# Side-chain changes in a minibinder against D-aminoacyl-tRNA deacylase

The site on *Streptococcus agalactiae* D-aminoacyl-tRNA deacylase poses a problem of mixed chemistry. Nonpolar side chains lie among charged and polar ones on helices and adjoining loops, so a binder must cover the former without burying the latter unpartnered. Structures and changes in binding all come from computation, not experiment.

Target sequence: MKIIIQRVNQASVSIEDDVVGSIEKGLVLLVGIAPEDTTEDIAYAVRKITSMRIFSDDEGRMNLSIQDIKGSVLSISQFTLFADTKKGNRPAFTGAADPVKANQFYDIFNQELANHVSVETGQFGADMQVSLINDGPVTIVLDTKNK

Starting 77-residue minibinder: GVEADFDKEKREITISPKSEDVKALPLSEVGSAIEDVLAKNLGISYEELYRSKDFRKNLTIILRDKDGEELRVKVKN

Backbone model:
């Protein structure tokens, strides 16, 4: 799995101008599922996202997890994280999993994550407009194949 | 190496390892097992189930490890 993690003060996702997910303080996740992923990749990603100390404590130090602050996640499916840009100016997405199987694992990932934190989602495969205020900024690339 | 079982009354699909050597459930085998159960038992695809607004079509997927520990996942919000 590849996940772009953005720390936010506020975020939302819209489909055809209707807001379908909204959070305040927390994380936006852009989630890509790879063909070789397993339930072990899901478990690793959930552990890292829920436990990672990237929120500031009262002394301004990044000592708090999303659980410590009772923050929320906005999870967005993003197959374009597997873009191959090496050939020409038209990206190829051959590193992404089959859309149906990717949706199944993405749904499993979101529900396992929801056992630990509040999770809002977009819609898999929809054209989405994501609005966010990156807090920091703080942006982290999580790759479950590169631990 | 996965096995699939369908409980029609509970609307549950259980995915489990075929042997104790199966440490983690692969996406391709889990995905194929789910589609197979849905097609054979319900005549639908996962996409049709996911996009359905009919709550009576809600379904639970259970991922079981070799030790019998379960992760329960509801298909449909």
């Amino acid at each position: 799995m590849k996940i772009i993690i953005q720390r936010v003060n506020q975020a939302s996702v819209s489909i055809e101008d209707d807001v379908v997910g909204s959070i305040e303080k927390g994380l936006v996740l852009l989630v890509g599922i790879a063909p070789e992923d397993t339930t072990e990749d899901i478990a690793y990603a959930v552990r890292k996202i829920t436990s990672m100390r990237i929120f500031s404590d009262d002394e301004g130090r990044m000592n708090l997890s999303i659980q410590d602050i009772k923050g929320s996640v906005l999870s967005i499916s993003q197959f374009t994280l597997f873009a191959d840009t090496k050939k020409g100016n038209r990206p190829a997405f051959t590193g992404a999993a089959d859309p149906v199987k990717a949706n199944q694992f993405y749904d499993i990932f979101n529900q396992e994550l929801a056992n630990h934190v509040s999770v809002e989602t977009g819609q898999f495969g929809a054209d989405m407009q994501v609005s966010l205020i990156n807090d920091g900024p703080v942006t982290i690339v999580l790759d479950t194949k590169n631990k | 190496g996965v096995e699939a079982d369908f409980d029609k009354e509970k609307r549950e699909i259980t995915i489990s390892p075929k042997s104790e050597d199966v440490k983690a459930l692969p996406l391709s085998e889990v995905g194929s097992a789910i589609e197979d159960v849905l097609a054979k038992n319900l005549g639908i695809s996962y996409e049709e189930l996911y996009r359905s607004k009919d709550f009576r079509k809600n379904l639970t997927i259970i991922l079981r490890d070799k030790d019998g520990e379960e992760l329960r996942v509801k298909v449909k919000n």

Each step mutates the parent, the best design so far, and is compared with it.

## Step 1: V30I

Binder V30, in the first helix, rests against target F105. For V30I, the model expects binding to fall. The variant cannot be placed reliably on the target, perhaps because the extra methyl group does not fit beside the ring. V30 stays.

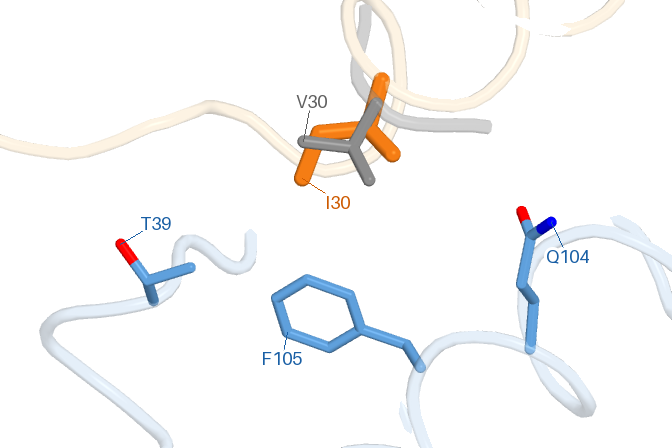
V30I near target T39, Q104 and F105, with the old side chain in gray, the new one in orange and target residues in blue. The close-ups each come from a single predicted structure, whose polar contacts are dashed; only those that persist from model to model count as bonds in the text.

## Step 2: L27Q, S28W and E35W

In the binder's first helix, L27 lies against target D37, K101 and F105 and forms a backbone hydrogen bond with D37. S28 grazes target K101, and E35 hydrogen-bonds to target Q104. This variant is predicted to bind less well. Its position on the target is uncertain. Lost nonpolar packing or the bulk of the tryptophans could be responsible, and all three mutations are dropped.

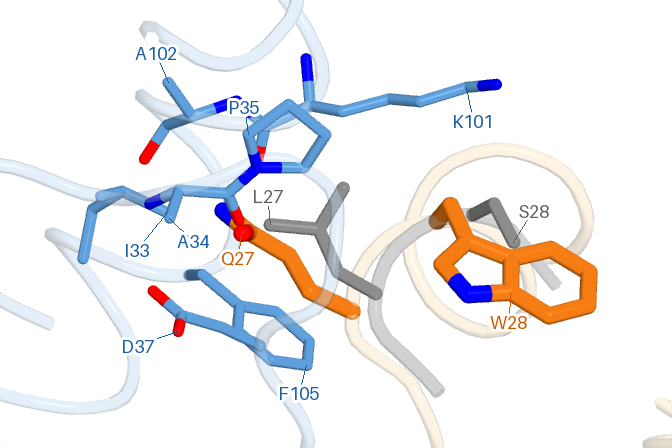
L27Q and S28W laid onto the parent's pose, near target P35, D37, K101 and F105.

## Step 3: L63Q and L71V

Binder L63, in the third strand, contacts target I108, while L71, in the fourth, contacts target E112. The computed result is a probable loss in affinity. No dependable complex emerges. A polar amide and a shorter side chain may both cover the target less well, but their effects cannot be separated. Neither is kept.

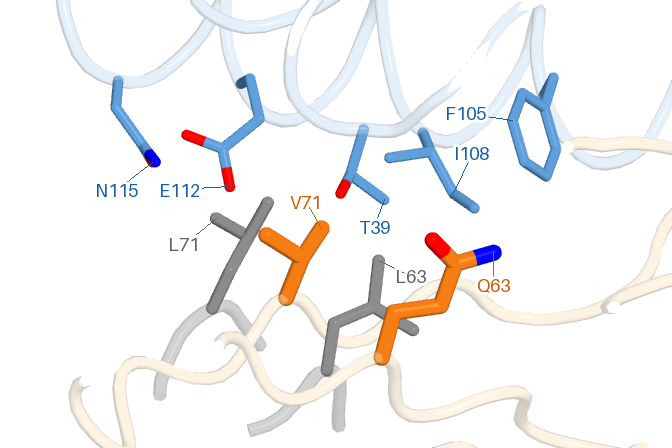
L63Q and L71V near target T39, F105, I108 and E112.

## Step 4: D21E and L71M

Binder D21 sits in a loop with no persistent target contact, and L71 again starts against target E112. Given these mutations, the model expects improved binding. M71 retains E112 and reaches target T39, I42 and A43, and binder L63 now meets T39 too. E21 stays off the interface. The longer, flexible methionine is the likelier contributor, although it is not tested alone. Both mutations enter the parent.

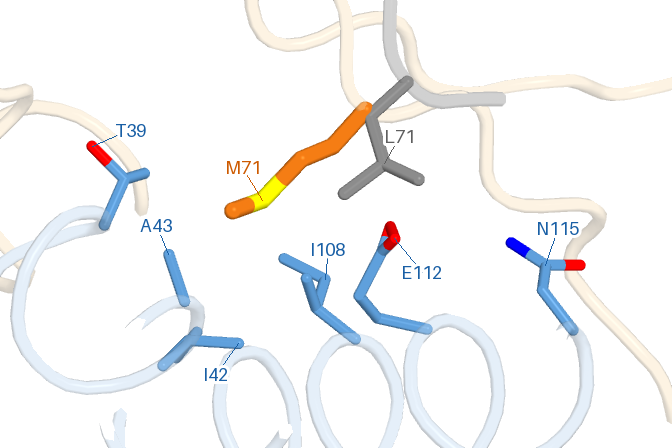
L71M among target T39, I42, A43, I108 and E112.

## Step 5: S28N and E47K

Binder S28 brushes target K101, while E47, in the second helix, has no lasting contact. In silico, the pair should leave affinity about the same. N28 lightly touches target P35 and K101, K47 finds no partner, and binder Y46 loses its hydrogen bond to target D107. Both mutated positions appear peripheral in this design. The parent is unchanged.

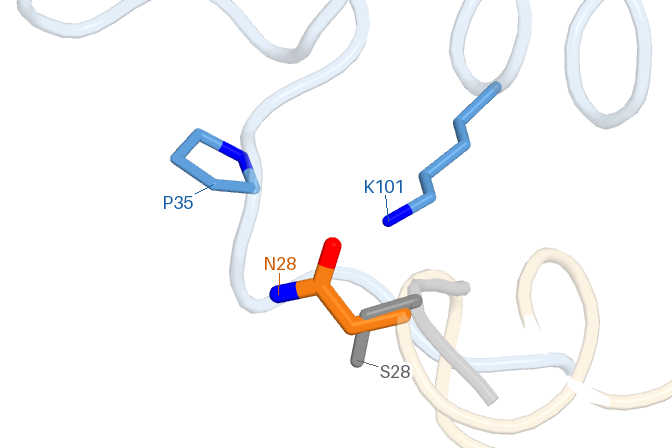
S28N beside target P35 and K101.

## Step 6: P26R, E35Y and Y50H

Binder P26, in the loop before the first helix, skims target D37, T38 and F105. E35 hydrogen-bonds to target Q104, and Y50, in the second helix, grazes target N103 and D107. The variant is predicted to lose affinity. Its binding mode is unresolved, so no contact explains the loss, though larger residues at 26 and 35 might crowd the interface. All three are discarded.

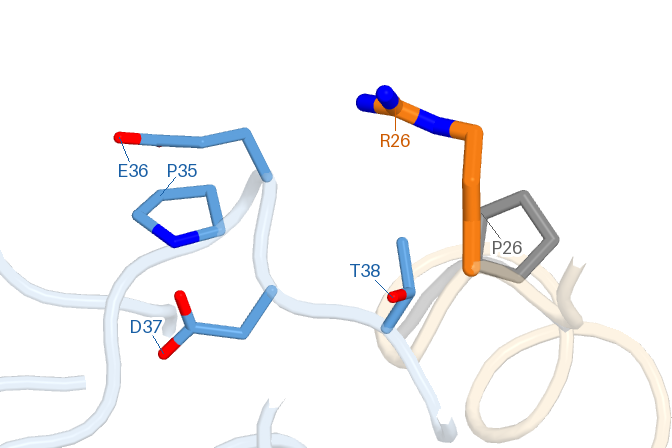
P26R near target P35, E36, D37 and T38.

## Step 7: L25N and V75F

Binder loop residue L25 lies against target T39 and hydrogen-bonds to it through the backbone. V75, near the binder's C terminus, makes no regular contact. For this pair, the model expects binding to fall sharply. It finds no reliable placement. Asparagine could keep the backbone bonds but would give up leucine's nonpolar surface, and F75 may also contribute. Neither is retained.

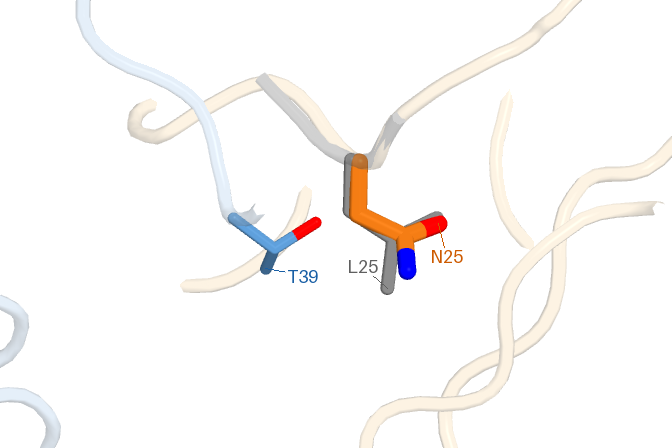
L25N beside target T39.

## Step 8: S28N, Y50K and D54E

Binder S28 is only just in contact with target K101, as is Y50 with target N103 and D107. D54 lies in a loop without a stable contact. This variant binds better in the prediction. K50 forms a salt bridge with D107 and both packs against and hydrogen-bonds to N103. N28 brushes target P35 and K101, and E54 stays unengaged. Lysine's reach and positive charge plausibly supply the gain, especially as S28N was part of a neutral pair in step 5, but Y50K is not isolated. All three carry forward.

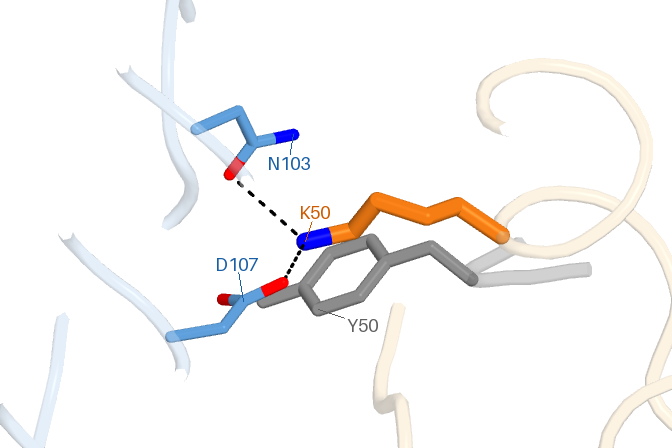
Y50K with target N103 and D107.

## Step 9: G31Q

Binder G31, in the first helix, lightly touches target K101 and Q104. The prediction for G31Q is a probable loss in affinity. Q31 presses against both residues, but binder L27 loses target A97, binder I34 loses Q104, and binder M71 loses target I108. The added side chain seems to prop the surfaces apart where glycine allows a close approach. G31 stays.

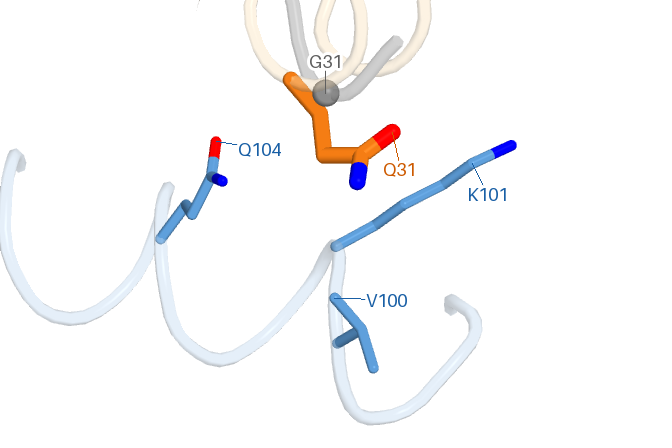
G31Q facing target V100, K101 and Q104.

## Step 10: M71N

Binder M71 now spans target T39, I42, A43, I108 and E112. Given M71N, the model expects greatly diminished binding. The complex is no longer well defined. Asparagine is probably too short and polar for this largely nonpolar patch, and a buried amide would need hydrogen-bond partners. The parent keeps M71.

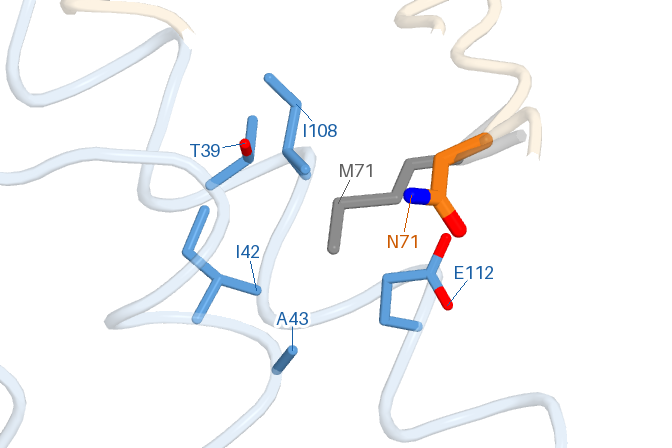
M71N near target T39, I42, A43, I108 and E112.

## Step 11: L27Q and R72Q

Binder L27 sits against target A97, K101 and F105, with its backbone bonded to target D37. R72, in the fourth strand, skims target Q111 and E112. In silico, these mutations should lower affinity substantially. The variant has no trustworthy placement. L27Q also appears in the loss at step 2, which suggests a need for nonpolar packing here, but it is never tested alone. Removing a positive charge near E112 could matter too. Both are dropped.

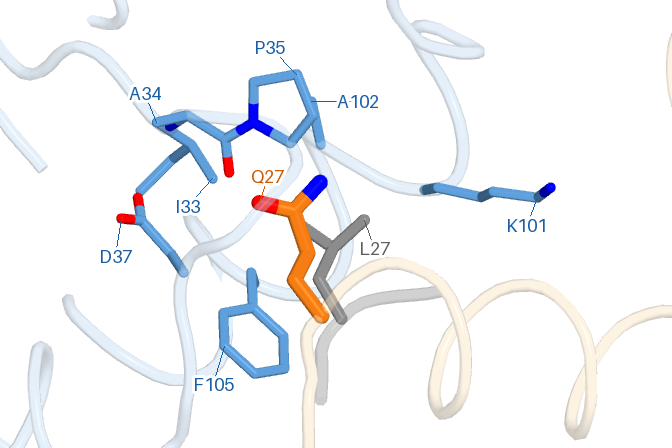
L27Q near target P35, D37, K101 and F105.

## Step 12: Y46H and M71H

Binder Y46, in the second helix, lies along target N103 and Q104 and hydrogen-bonds to target D107. M71 covers target T39, I42, A43, I108 and E112. The variant is predicted to lose much of its affinity. The model cannot settle on an arrangement. A polar ring at 71 may be a poor match, as the amide was in step 10, and H46 has less reach than tyrosine. Neither is adopted.

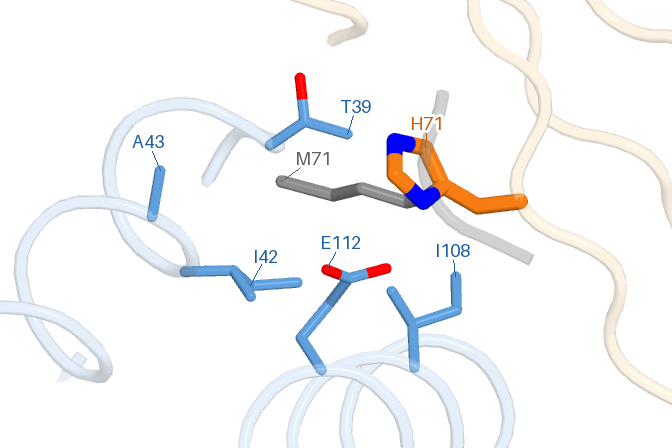
M71H near target T39, I42, A43, I108 and E112.

## Step 13: P26A and S32D

Binder P26 makes glancing contact with target D37, T38 and F105, and S32, in the first helix, with target K101. For this pair, the model expects binding to rise. D32 forms a salt bridge with K101, A26 keeps proline's light contacts, and binder A24 leaves target E40. The new charge pair is the more evident explanation, though replacing proline could also relax the loop. Both join the parent.

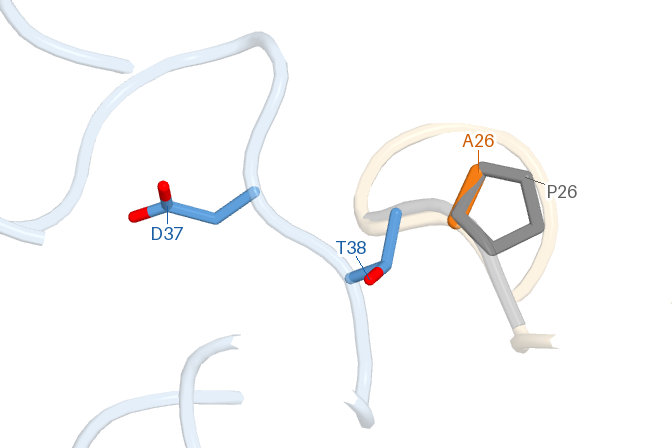
P26A beside target D37 and T38.

## Step 14: A26L and E47A

Binder A26 brushes target D37, T38 and F105, while E47 now rests on target V100. This variant binds less well in the model. L26 only grazes target E36, D37 and T38, and A47 no longer reaches V100. The loss may reflect missing contact at 47, a nonpolar side chain beside an acidic loop, or both. The parent stands.

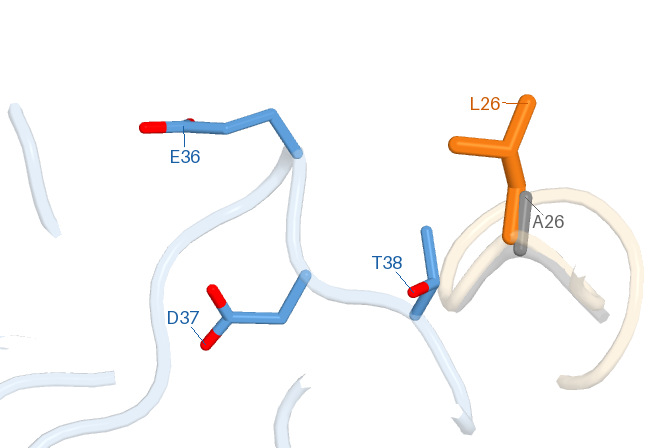
A26L near target E36, D37 and T38.

## Step 15: E35W

Binder E35 hydrogen-bonds to target Q104. The computed outcome for E35W is a probable large loss in affinity. W35 meets target V100 instead, binder I34 and Y46 both lose Q104, and Y46 loses its hydrogen bond to target D107. The indole appears to displace its neighbors, consistent with the losses for variants carrying aromatic residues here in steps 2 and 6. E35 stays.

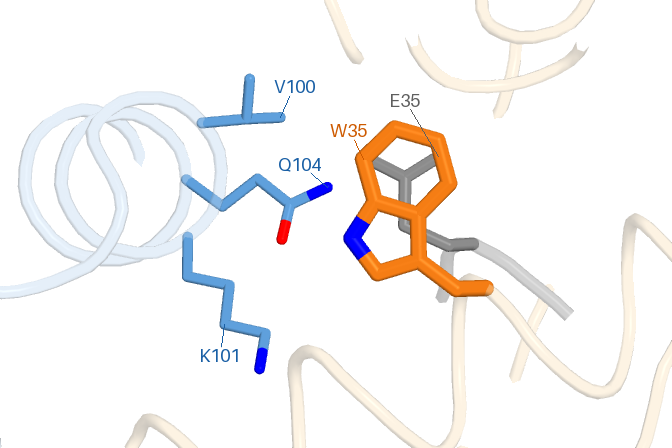
E35W near target V100, K101 and Q104.

## Step 16: V73A

Binder V73, in the fourth strand, contacts target D107 and I108. Given V73A, the model expects improved binding. A73 touches the same residues, while binder Y46 loses its hydrogen bond to D107. These contacts do not explain the gain, although a smaller side chain might let the strand sit more comfortably. V73A is kept.

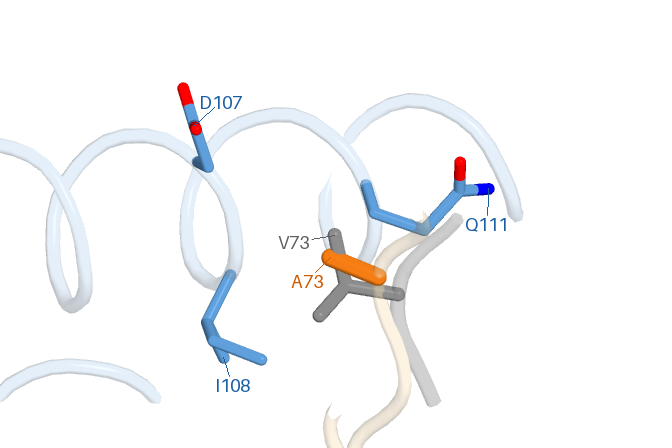
V73A near target D107, I108 and Q111.

## The resulting design

The best design is the step 16 variant, carrying D21E, P26A, S28N, S32D, Y50K, D54E, L71M and V73A. It is predicted to bind far better than the starting design, with a confidently modelled interface.

Final sequence: GVEADFDKEKREITISPKSEEVKALALNEVGDAIEDVLAKNLGISYEELKRSKEFRKNLTIILRDKDGEEMRAKVKN

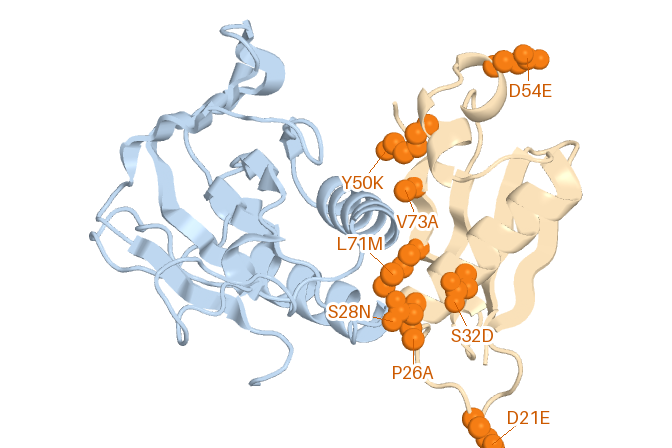
The final complex, with the target in pale blue, the binder in pale orange and side chains that differ from the start as orange spheres.

## What this target wants from a binder

The predictions favor a nonpolar center. Binder L27 and V30 cover target F105, L63 lies against target T39 and I108, and a long, flexible M71 extends across target T39, I42, A43, I108 and E112. Binder L25 and L27 add backbone hydrogen bonds to target T39 and D37, respectively.

Around this center, the favored designs pair opposite charges, with binder D32 against target K101 and binder K50 against target D107, although each arrived with other mutations. Binder I34 and Y46 cover target Q104, while Y46 and E47 meet target V100. At binder positions 30, 31 and 73, the model prefers the smaller residue tested: valine, glycine and alanine, respectively.

The predictions argue against added bulk at binder positions 30 and 31, tryptophan at 35 and a short polar residue at 71. Polar replacements at 25, 27 and 63 also look unfavorable, on the weaker evidence of combined mutations. A new contact is favored only in the context of the whole interface, since one that displaces its neighbors can lower predicted affinity.